# A nanobody against septation protein SpoVG

A glutamate near the end of the target's last helix offers a charged side chain among hydrophobic neighbours. The target is septation protein SpoVG from the Bacteroidota/Chlorobiota group, possibly just one domain of it, and the binder is a nanobody. All structures and changes in binding described here are computed predictions, not observations.

Target sequence: MRVLNMKKFSGSNHLRAFFDVETTEEITIKGFKIADGKNGLFIAPPSDQDKNDKKKYWDKVKMPRELKEKLTTMALAEYEKLSG

Starting nanobody: QVQLVESGGGSVQAGGSLRLSCAASGRTGSLLTMAWFRQAPGKERENVAVIRIYSGRTYYAESVKGRFTISRDNAKNTVYLQMNSLKPEDTAVYYCAATSGIFRSLMSPEAYDYWGQGTQVTVSS

Numbering runs sequentially along each chain, without an antibody scheme. The glutamate is the target's Glu80, which faces the nanobody's CDR2 loop. CDR1 reaches the target's Asp36 and Leu41, and CDR3 lies by its Tyr79, Leu82 and Ser83. Every edit is to the nanobody, and each variant is made from and compared with the parent, the best design so far.

1. What does threonine in place of Phe103 do in CDR3? Predicted binding is about the same, so the parent stays. Both side chains only graze the target's Ser83, which suggests that the ring contributes little in this design.

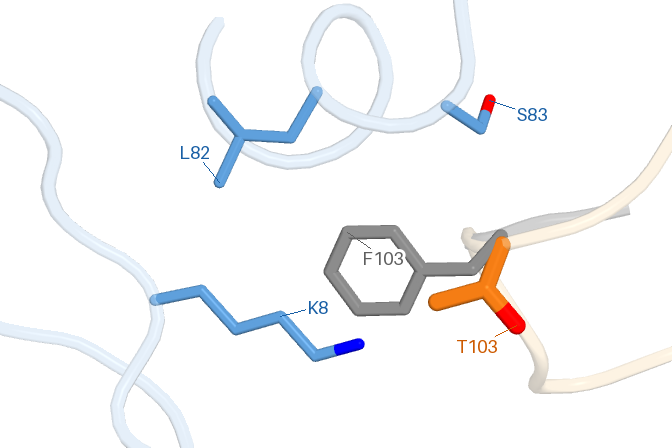
Threonine in place of Phe103 near the target's Lys8, Leu82 and Ser83, with the old side chain gray, the new one orange and target residues blue. In every panel, a dashed line is a polar contact in that particular model; only those that persist from model to model count as bonds in the text.

2. What follows from threonine in place of Ser30 and aspartate in place of Ser55? The variant is predicted to bind more weakly and is dropped. In the parent, Ser30 hydrogen-bonds to the target's Asp36, and Ser55 to its Glu80. The variant has no reliable placement. A carboxylate at 55 may repel Glu80, though the edits are not tested separately.

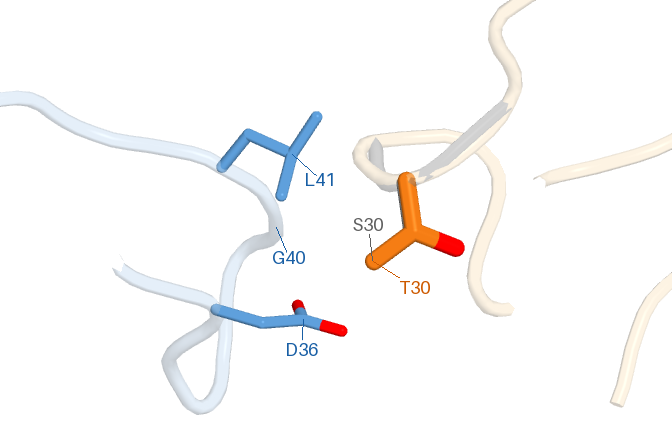
Threonine in place of Ser30, with the target's Asp36, Gly40 and Leu41.

3. How does the nanobody fare with threonine in place of Ser55, alanine in place of Gly56 and aspartate in place of Gly101? It is predicted to bind more tightly and becomes the parent. Thr55 keeps serine's backbone and side-chain hydrogen bonds to the target's Glu80 and adds packing against its Ala77 and Lys81, plausibly through the extra methyl group. Positions 56 and 101 make no lasting contact before or after, but could affect loop shape, so credit cannot be assigned. Elsewhere, the binder's Arg27 gains a hydrogen bond to the backbone of the target's Lys38, while Ser30 loses its bond.

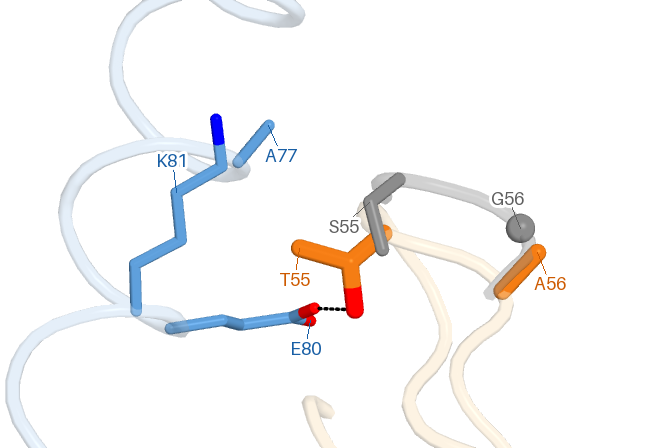
Threonine in place of Ser55 and alanine in place of Gly56, with the target's Ala77, Glu80 and Lys81.

4. What about tyrosine in place of Gly29, glutamine in place of Arg57 and tyrosine in place of Phe103? By the model, binding is far less likely, and the edits are discarded. The parent's Gly29 pairs backbone to backbone with the target's Leu41, Arg57 bonds to the backbone of its Gly84, and Phe103 now rests against its Lys8, Tyr79, Leu82 and Ser83. The variant's position is uncertain. A large ring at 29 might disrupt the close backbone pairing, but any of the edits could be responsible.

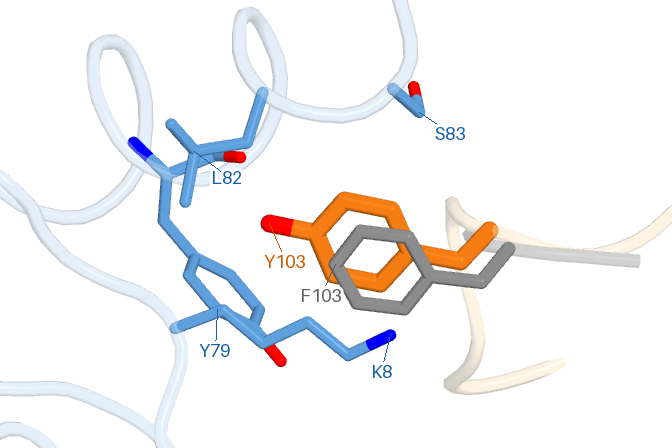
Tyrosine in place of Phe103, with the target's Lys8, Tyr79, Leu82 and Ser83.

5. How does CDR3 respond to glutamine in place of Ser100, threonine in place of Ile102 and threonine in place of Phe103? Much weaker binding is predicted, so the parent stands. Ser100 only brushes the target's Arg16, but Ile102 lies against its Tyr79, Glu80 and Ser83, with Phe103 alongside. Making both hydrophobic residues smaller and more polar probably strips away packing, and no dependable complex emerges.

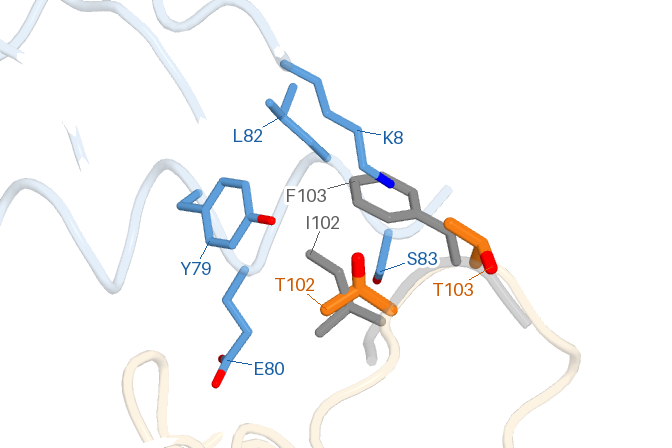
Threonine in place of both Ile102 and Phe103, with the target's Lys8, Tyr79, Glu80, Leu82 and Ser83.

6. What happens in CDR2 with glycine in place of Arg52 and phenylalanine in place of Tyr54? The model predicts tighter binding, and both edits are carried forward. Arg52's hydrogen bond to the target's Ser83 goes, and glycine just skims its Glu80. Phe54 loses tyrosine's packing against the target's Thr73 and Glu80, but keeps Leu76, Ala77 and the backbone bond to Glu80. The binder's Ser30 regains its bond to the target's Asp36, and Thr55 settles against Glu80. Shedding a bulky arginine and a hydroxyl may seat the loop better, though neither edit is isolated.

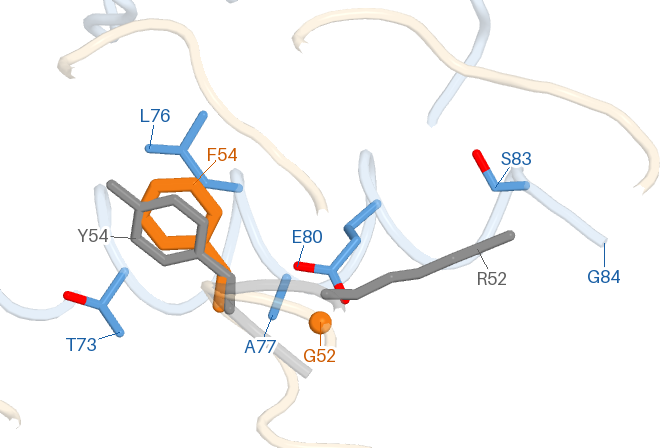
Phenylalanine in place of Tyr54 and glycine in place of Arg52, with the target's Leu76, Ala77, Glu80 and Ser83.

7. What comes of serine in place of Gly52 and valine in place of Phe54? This variant is far less likely to bind, by the model, and is set aside. It cannot be placed with confidence. Valine may be too short to cover the target's Leu76 and Ala77 as the ring does, while serine's effect near Glu80 is unknown.

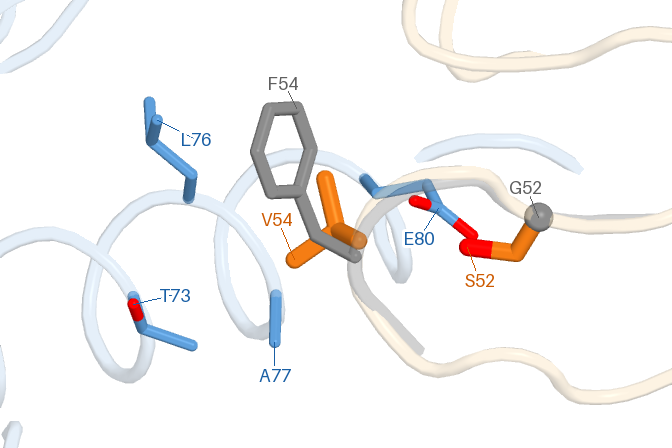
Valine in place of Phe54 and serine in place of Gly52, with the target's Leu76, Ala77 and Glu80.

8. What does threonine in place of Ile102 do alone? Predicted binding weakens sharply, and Ile102 stays. In this parent it nestles among the target's Lys8, Tyr79, Leu82 and Ser83, whereas the variant finds no trustworthy fit. Both residues branch at the first side-chain carbon, so the loss points to a need for isoleucine's length and nonpolar surface. This edit could also account for the result of variant 5.

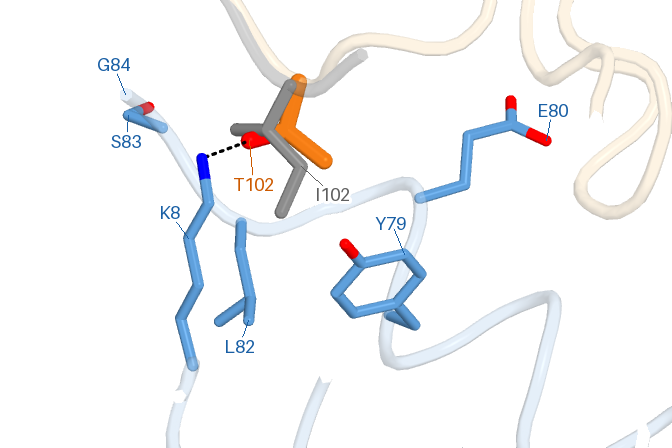
Threonine in place of Ile102, with the target's Lys8, Tyr79, Leu82 and Ser83.

9. What is the effect of tyrosine in place of Gly52 and glutamine in place of Ser100? The pair is predicted to bind much more weakly and is not kept. Gly52 sits close to the target's Glu80, and the backbone of Ser100 now bonds to its Arg16. The variant's geometry is unresolved. Crowding is possible, but position 52 holds a large arginine in earlier parents, so size alone is an incomplete explanation.

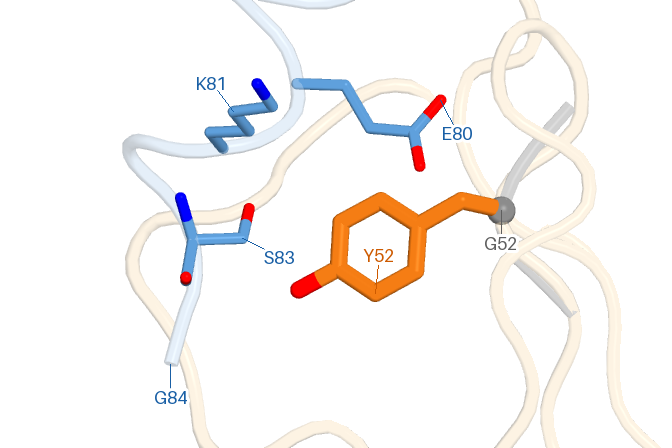
Tyrosine in place of Gly52, with the target's Glu80, Lys81, Ser83 and Gly84.

10. How do tryptophan in place of Ser105 and aspartate in place of Leu106 affect binding? They make it far less likely, by the model, and the parent is retained. Ser105 lightly touches the target's Gly84, and Leu106 leans on its Ser83. With no credible arrangement for the variant, added bulk at 105 and a charge replacing hydrophobic contact at 106 are both possible causes.

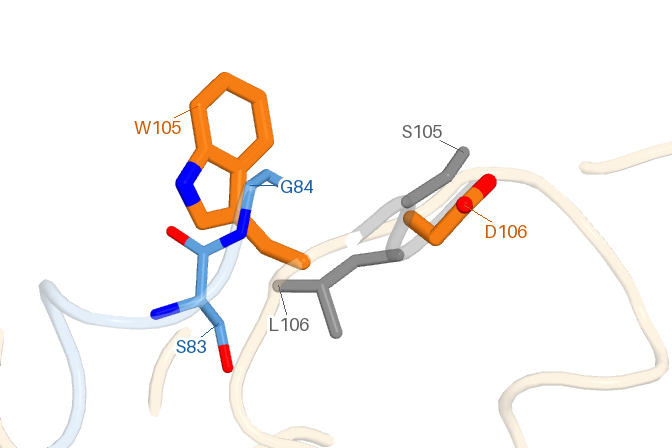
Tryptophan in place of Ser105 and aspartate in place of Leu106, with the target's Ser83 and Gly84.

11. What about alanine in place of Arg104? A large loss of binding is predicted, so arginine remains. It has only a glancing contact with the target's Gly84, yet without it the model cannot settle on a complex. The contacts do not explain this, although a role in shaping CDR3 is conceivable.

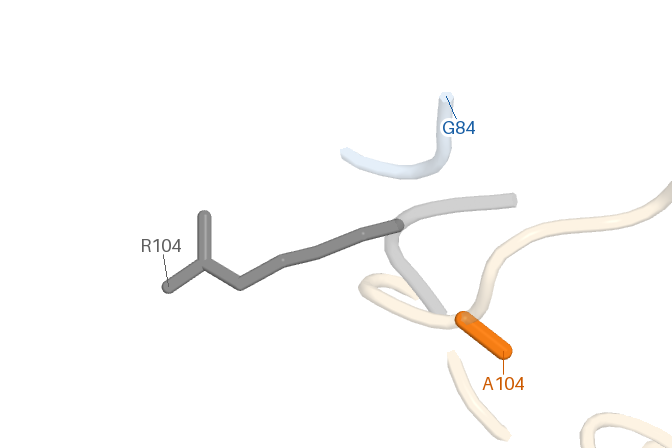
Alanine in place of Arg104, with the target's Gly84.

12. What does isoleucine in place of Leu32 do in CDR1? The variant is predicted to bind more tightly and takes over as parent. Leucine presses against the target's Tyr79, while isoleucine makes light contact with its Leu41, Tyr79, Glu80 and Ser83. The binder's Phe54 also gains packing against the target's Leu41. Moving the branch point may therefore help by letting a neighbour fit more closely.

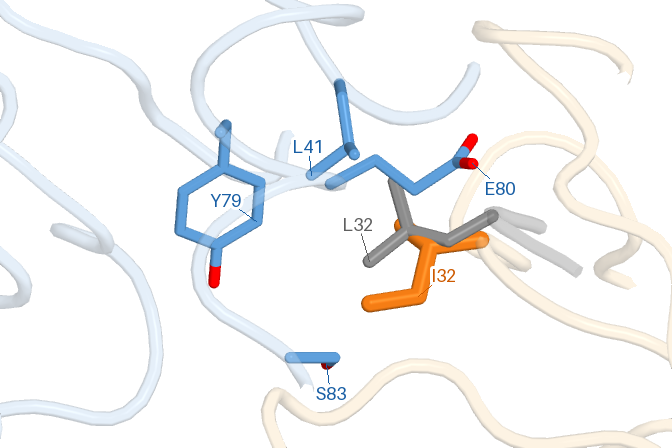
Isoleucine in place of Leu32, with the target's Leu41, Tyr79, Glu80 and Ser83.

13. What follows from glycine in place of Ile102 and asparagine in place of Phe103? By the model, the chance of binding falls steeply, and neither edit is kept. The variant lacks a reliable binding position. Phe103 now holds the target's Ser83 and Gly84 through its backbone, which asparagine could in principle do too. Glycine removes the whole side chain that meets the target's Tyr79 and Leu82, making it the likelier cause.

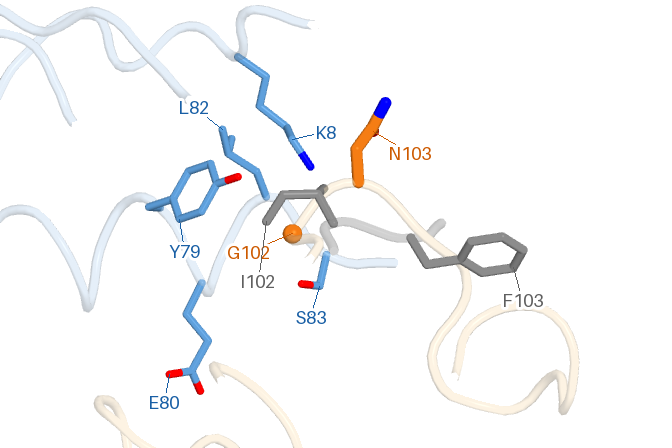
Glycine in place of Ile102 and asparagine in place of Phe103, with the target's Lys8, Tyr79, Leu82 and Ser83.

14. How does isoleucine in place of Phe54 fare? It is predicted to bind far more weakly, so Phe54 stays. The ring spans the target's Leu41 and Leu76 while the backbone bonds to its Glu80, and the variant yields no convincing complex. Hydrophobicity alone seems insufficient here: a flat aromatic ring apparently fits where a branched side chain does not, consistent with valine in variant 7.

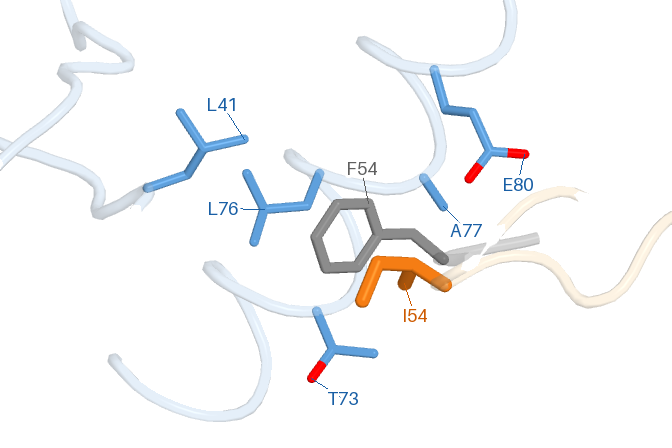
Isoleucine in place of Phe54, with the target's Leu41, Leu76, Ala77 and Glu80.

15. What happens with glutamine in place of Ile32 and glycine in place of Ser105? Binding becomes much less likely, by the model, and the parent is unchanged. Ile32 lies near the target's Leu41 and Tyr79, and Ser105 grazes its Gly84. The variant cannot be positioned reliably. A polar amide may suit those hydrophobic neighbours poorly, or glycine may loosen CDR3.

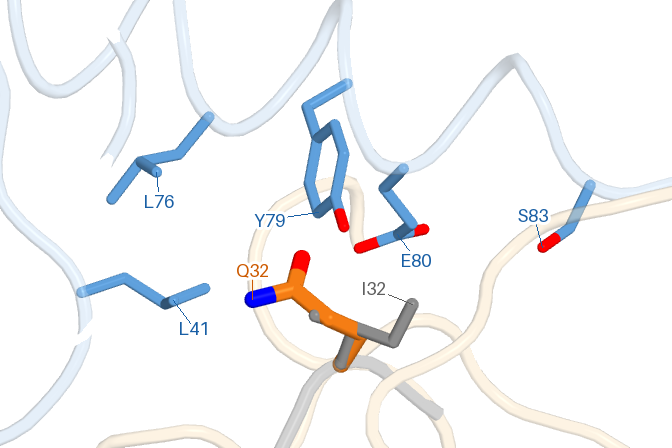
Glutamine in place of Ile32, with the target's Leu41, Tyr79, Glu80 and Ser83.

16. What comes of threonine in place of Arg57 and tyrosine in place of Ile102? The prediction is for much weaker binding, and both are dropped. Arg57 rests against the target's Lys81 despite their like charges, but any relief from removing that charge does not show. The variant's placement is doubtful. Tyrosine may be too large for the space Ile102 fills by the target's Tyr79 and Leu82, though lost packing at 57 could also matter.

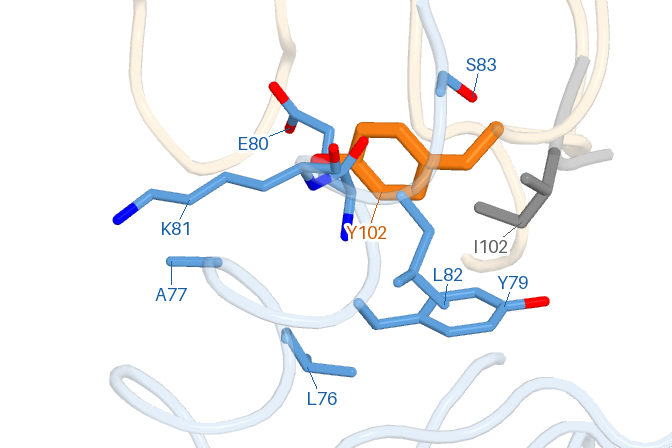
Tyrosine in place of Ile102, with the target's Tyr79, Leu82 and Ser83.

17. What is the effect of tyrosine in place of Phe54, lysine in place of Arg57 and phenylalanine in place of Tyr112? The variant is predicted to bind far more weakly and is discarded. Tyr54 keeps the target's Leu76 and the backbone bond to its Glu80, but trades Leu41 for Ala77. Lys57 loses arginine's contact with the target's Lys81, and position 112 has no steady contact either way. The binder's Leu106 also loses a backbone bond to the target's Gly84. These losses may add up, and since earlier parents carry Tyr54, its hydroxyl cannot simply be blamed.

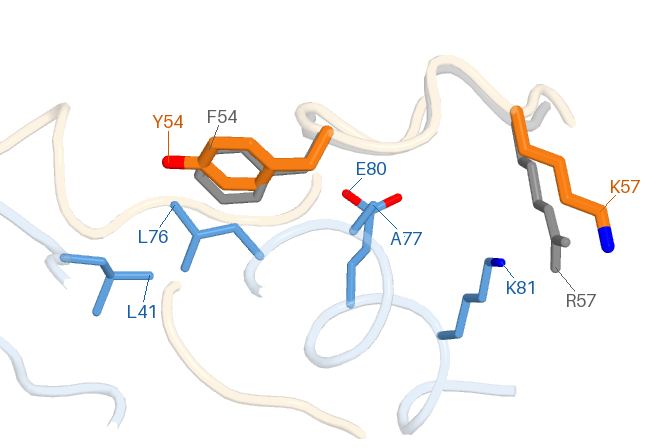
Tyrosine in place of Phe54 and lysine in place of Arg57, with the target's Leu41, Leu76, Ala77, Glu80 and Lys81.

18. How does the nanobody fare with lysine in place of Arg27 and threonine in place of Phe103? Tighter binding is predicted, and both edits are kept. Lys27 preserves the salt bridge to the target's Asp36 and the bond to the backbone of its Gly37. Thr103 preserves the backbone bonds to the target's Ser83 and Gly84. The new contacts lie elsewhere: Phe54 meets the target's Glu80 more closely, and Arg104 bonds to the backbone of its Leu82. The gain may thus be indirect, and cannot be assigned to either edit.

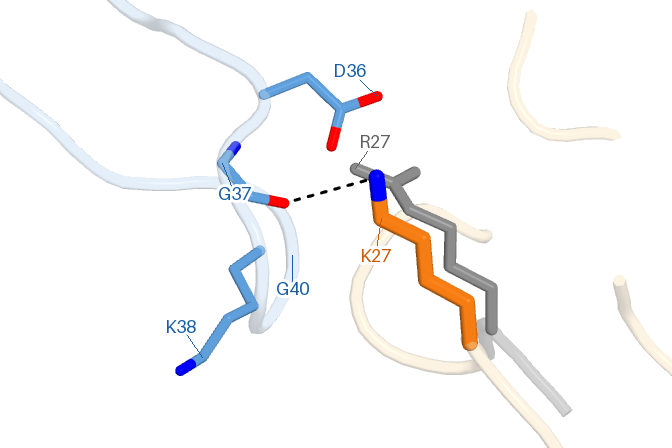
Lysine in place of Arg27, with the target's Asp36, Gly37, Lys38 and Gly40.

Variant 18 is the best design overall, combining the edits of variants 3, 6, 12 and 18. Its interface is modelled with confidence, and it is predicted to bind far more tightly than the starting nanobody.

Final nanobody: QVQLVESGGGSVQAGGSLRLSCAASGKTGSLITMAWFRQAPGKERENVAVIGIFTARTYYAESVKGRFTISRDNAKNTVYLQMNSLKPEDTAVYYCAATSDITRSLMSPEAYDYWGQGTQVTVSS

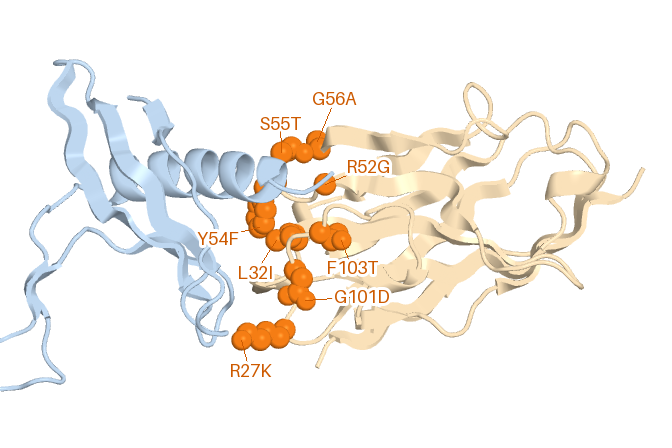
The whole final complex, with the target pale blue, the binder pale orange and side chains that differ from the start as orange spheres.

The predictions favor a binder that surrounds the target's Glu80 with hydrogen bonds, from the backbone of its own positions 53 to 55 and a small hydroxyl side chain at 55, where the best design has threonine. They favor an aromatic ring at 54 over the target's Leu41, Leu76 and Ala77, and isoleucine at 102 against its Lys8, Tyr79 and Leu82. In CDR1, the favored arrangement is a positive charge at 27 and serine at 30 for the target's Asp36, glycine at 29 pairing with its Leu41, and isoleucine over leucine at 32. The target's Leu82, Ser83 and Gly84 take hydrogen bonds from the binder's 103, 104 and 106, with no ring needed at 103.

The clearest things to avoid, by the model, are threonine at 102, isoleucine at 54 and alanine at 104, each costly on its own. Acidic residues at 55 or 106, a ring at 29 or 102, glycine at 102, a polar residue at 32 and replacing Arg57 also look unfavorable, though that evidence comes only from combined edits.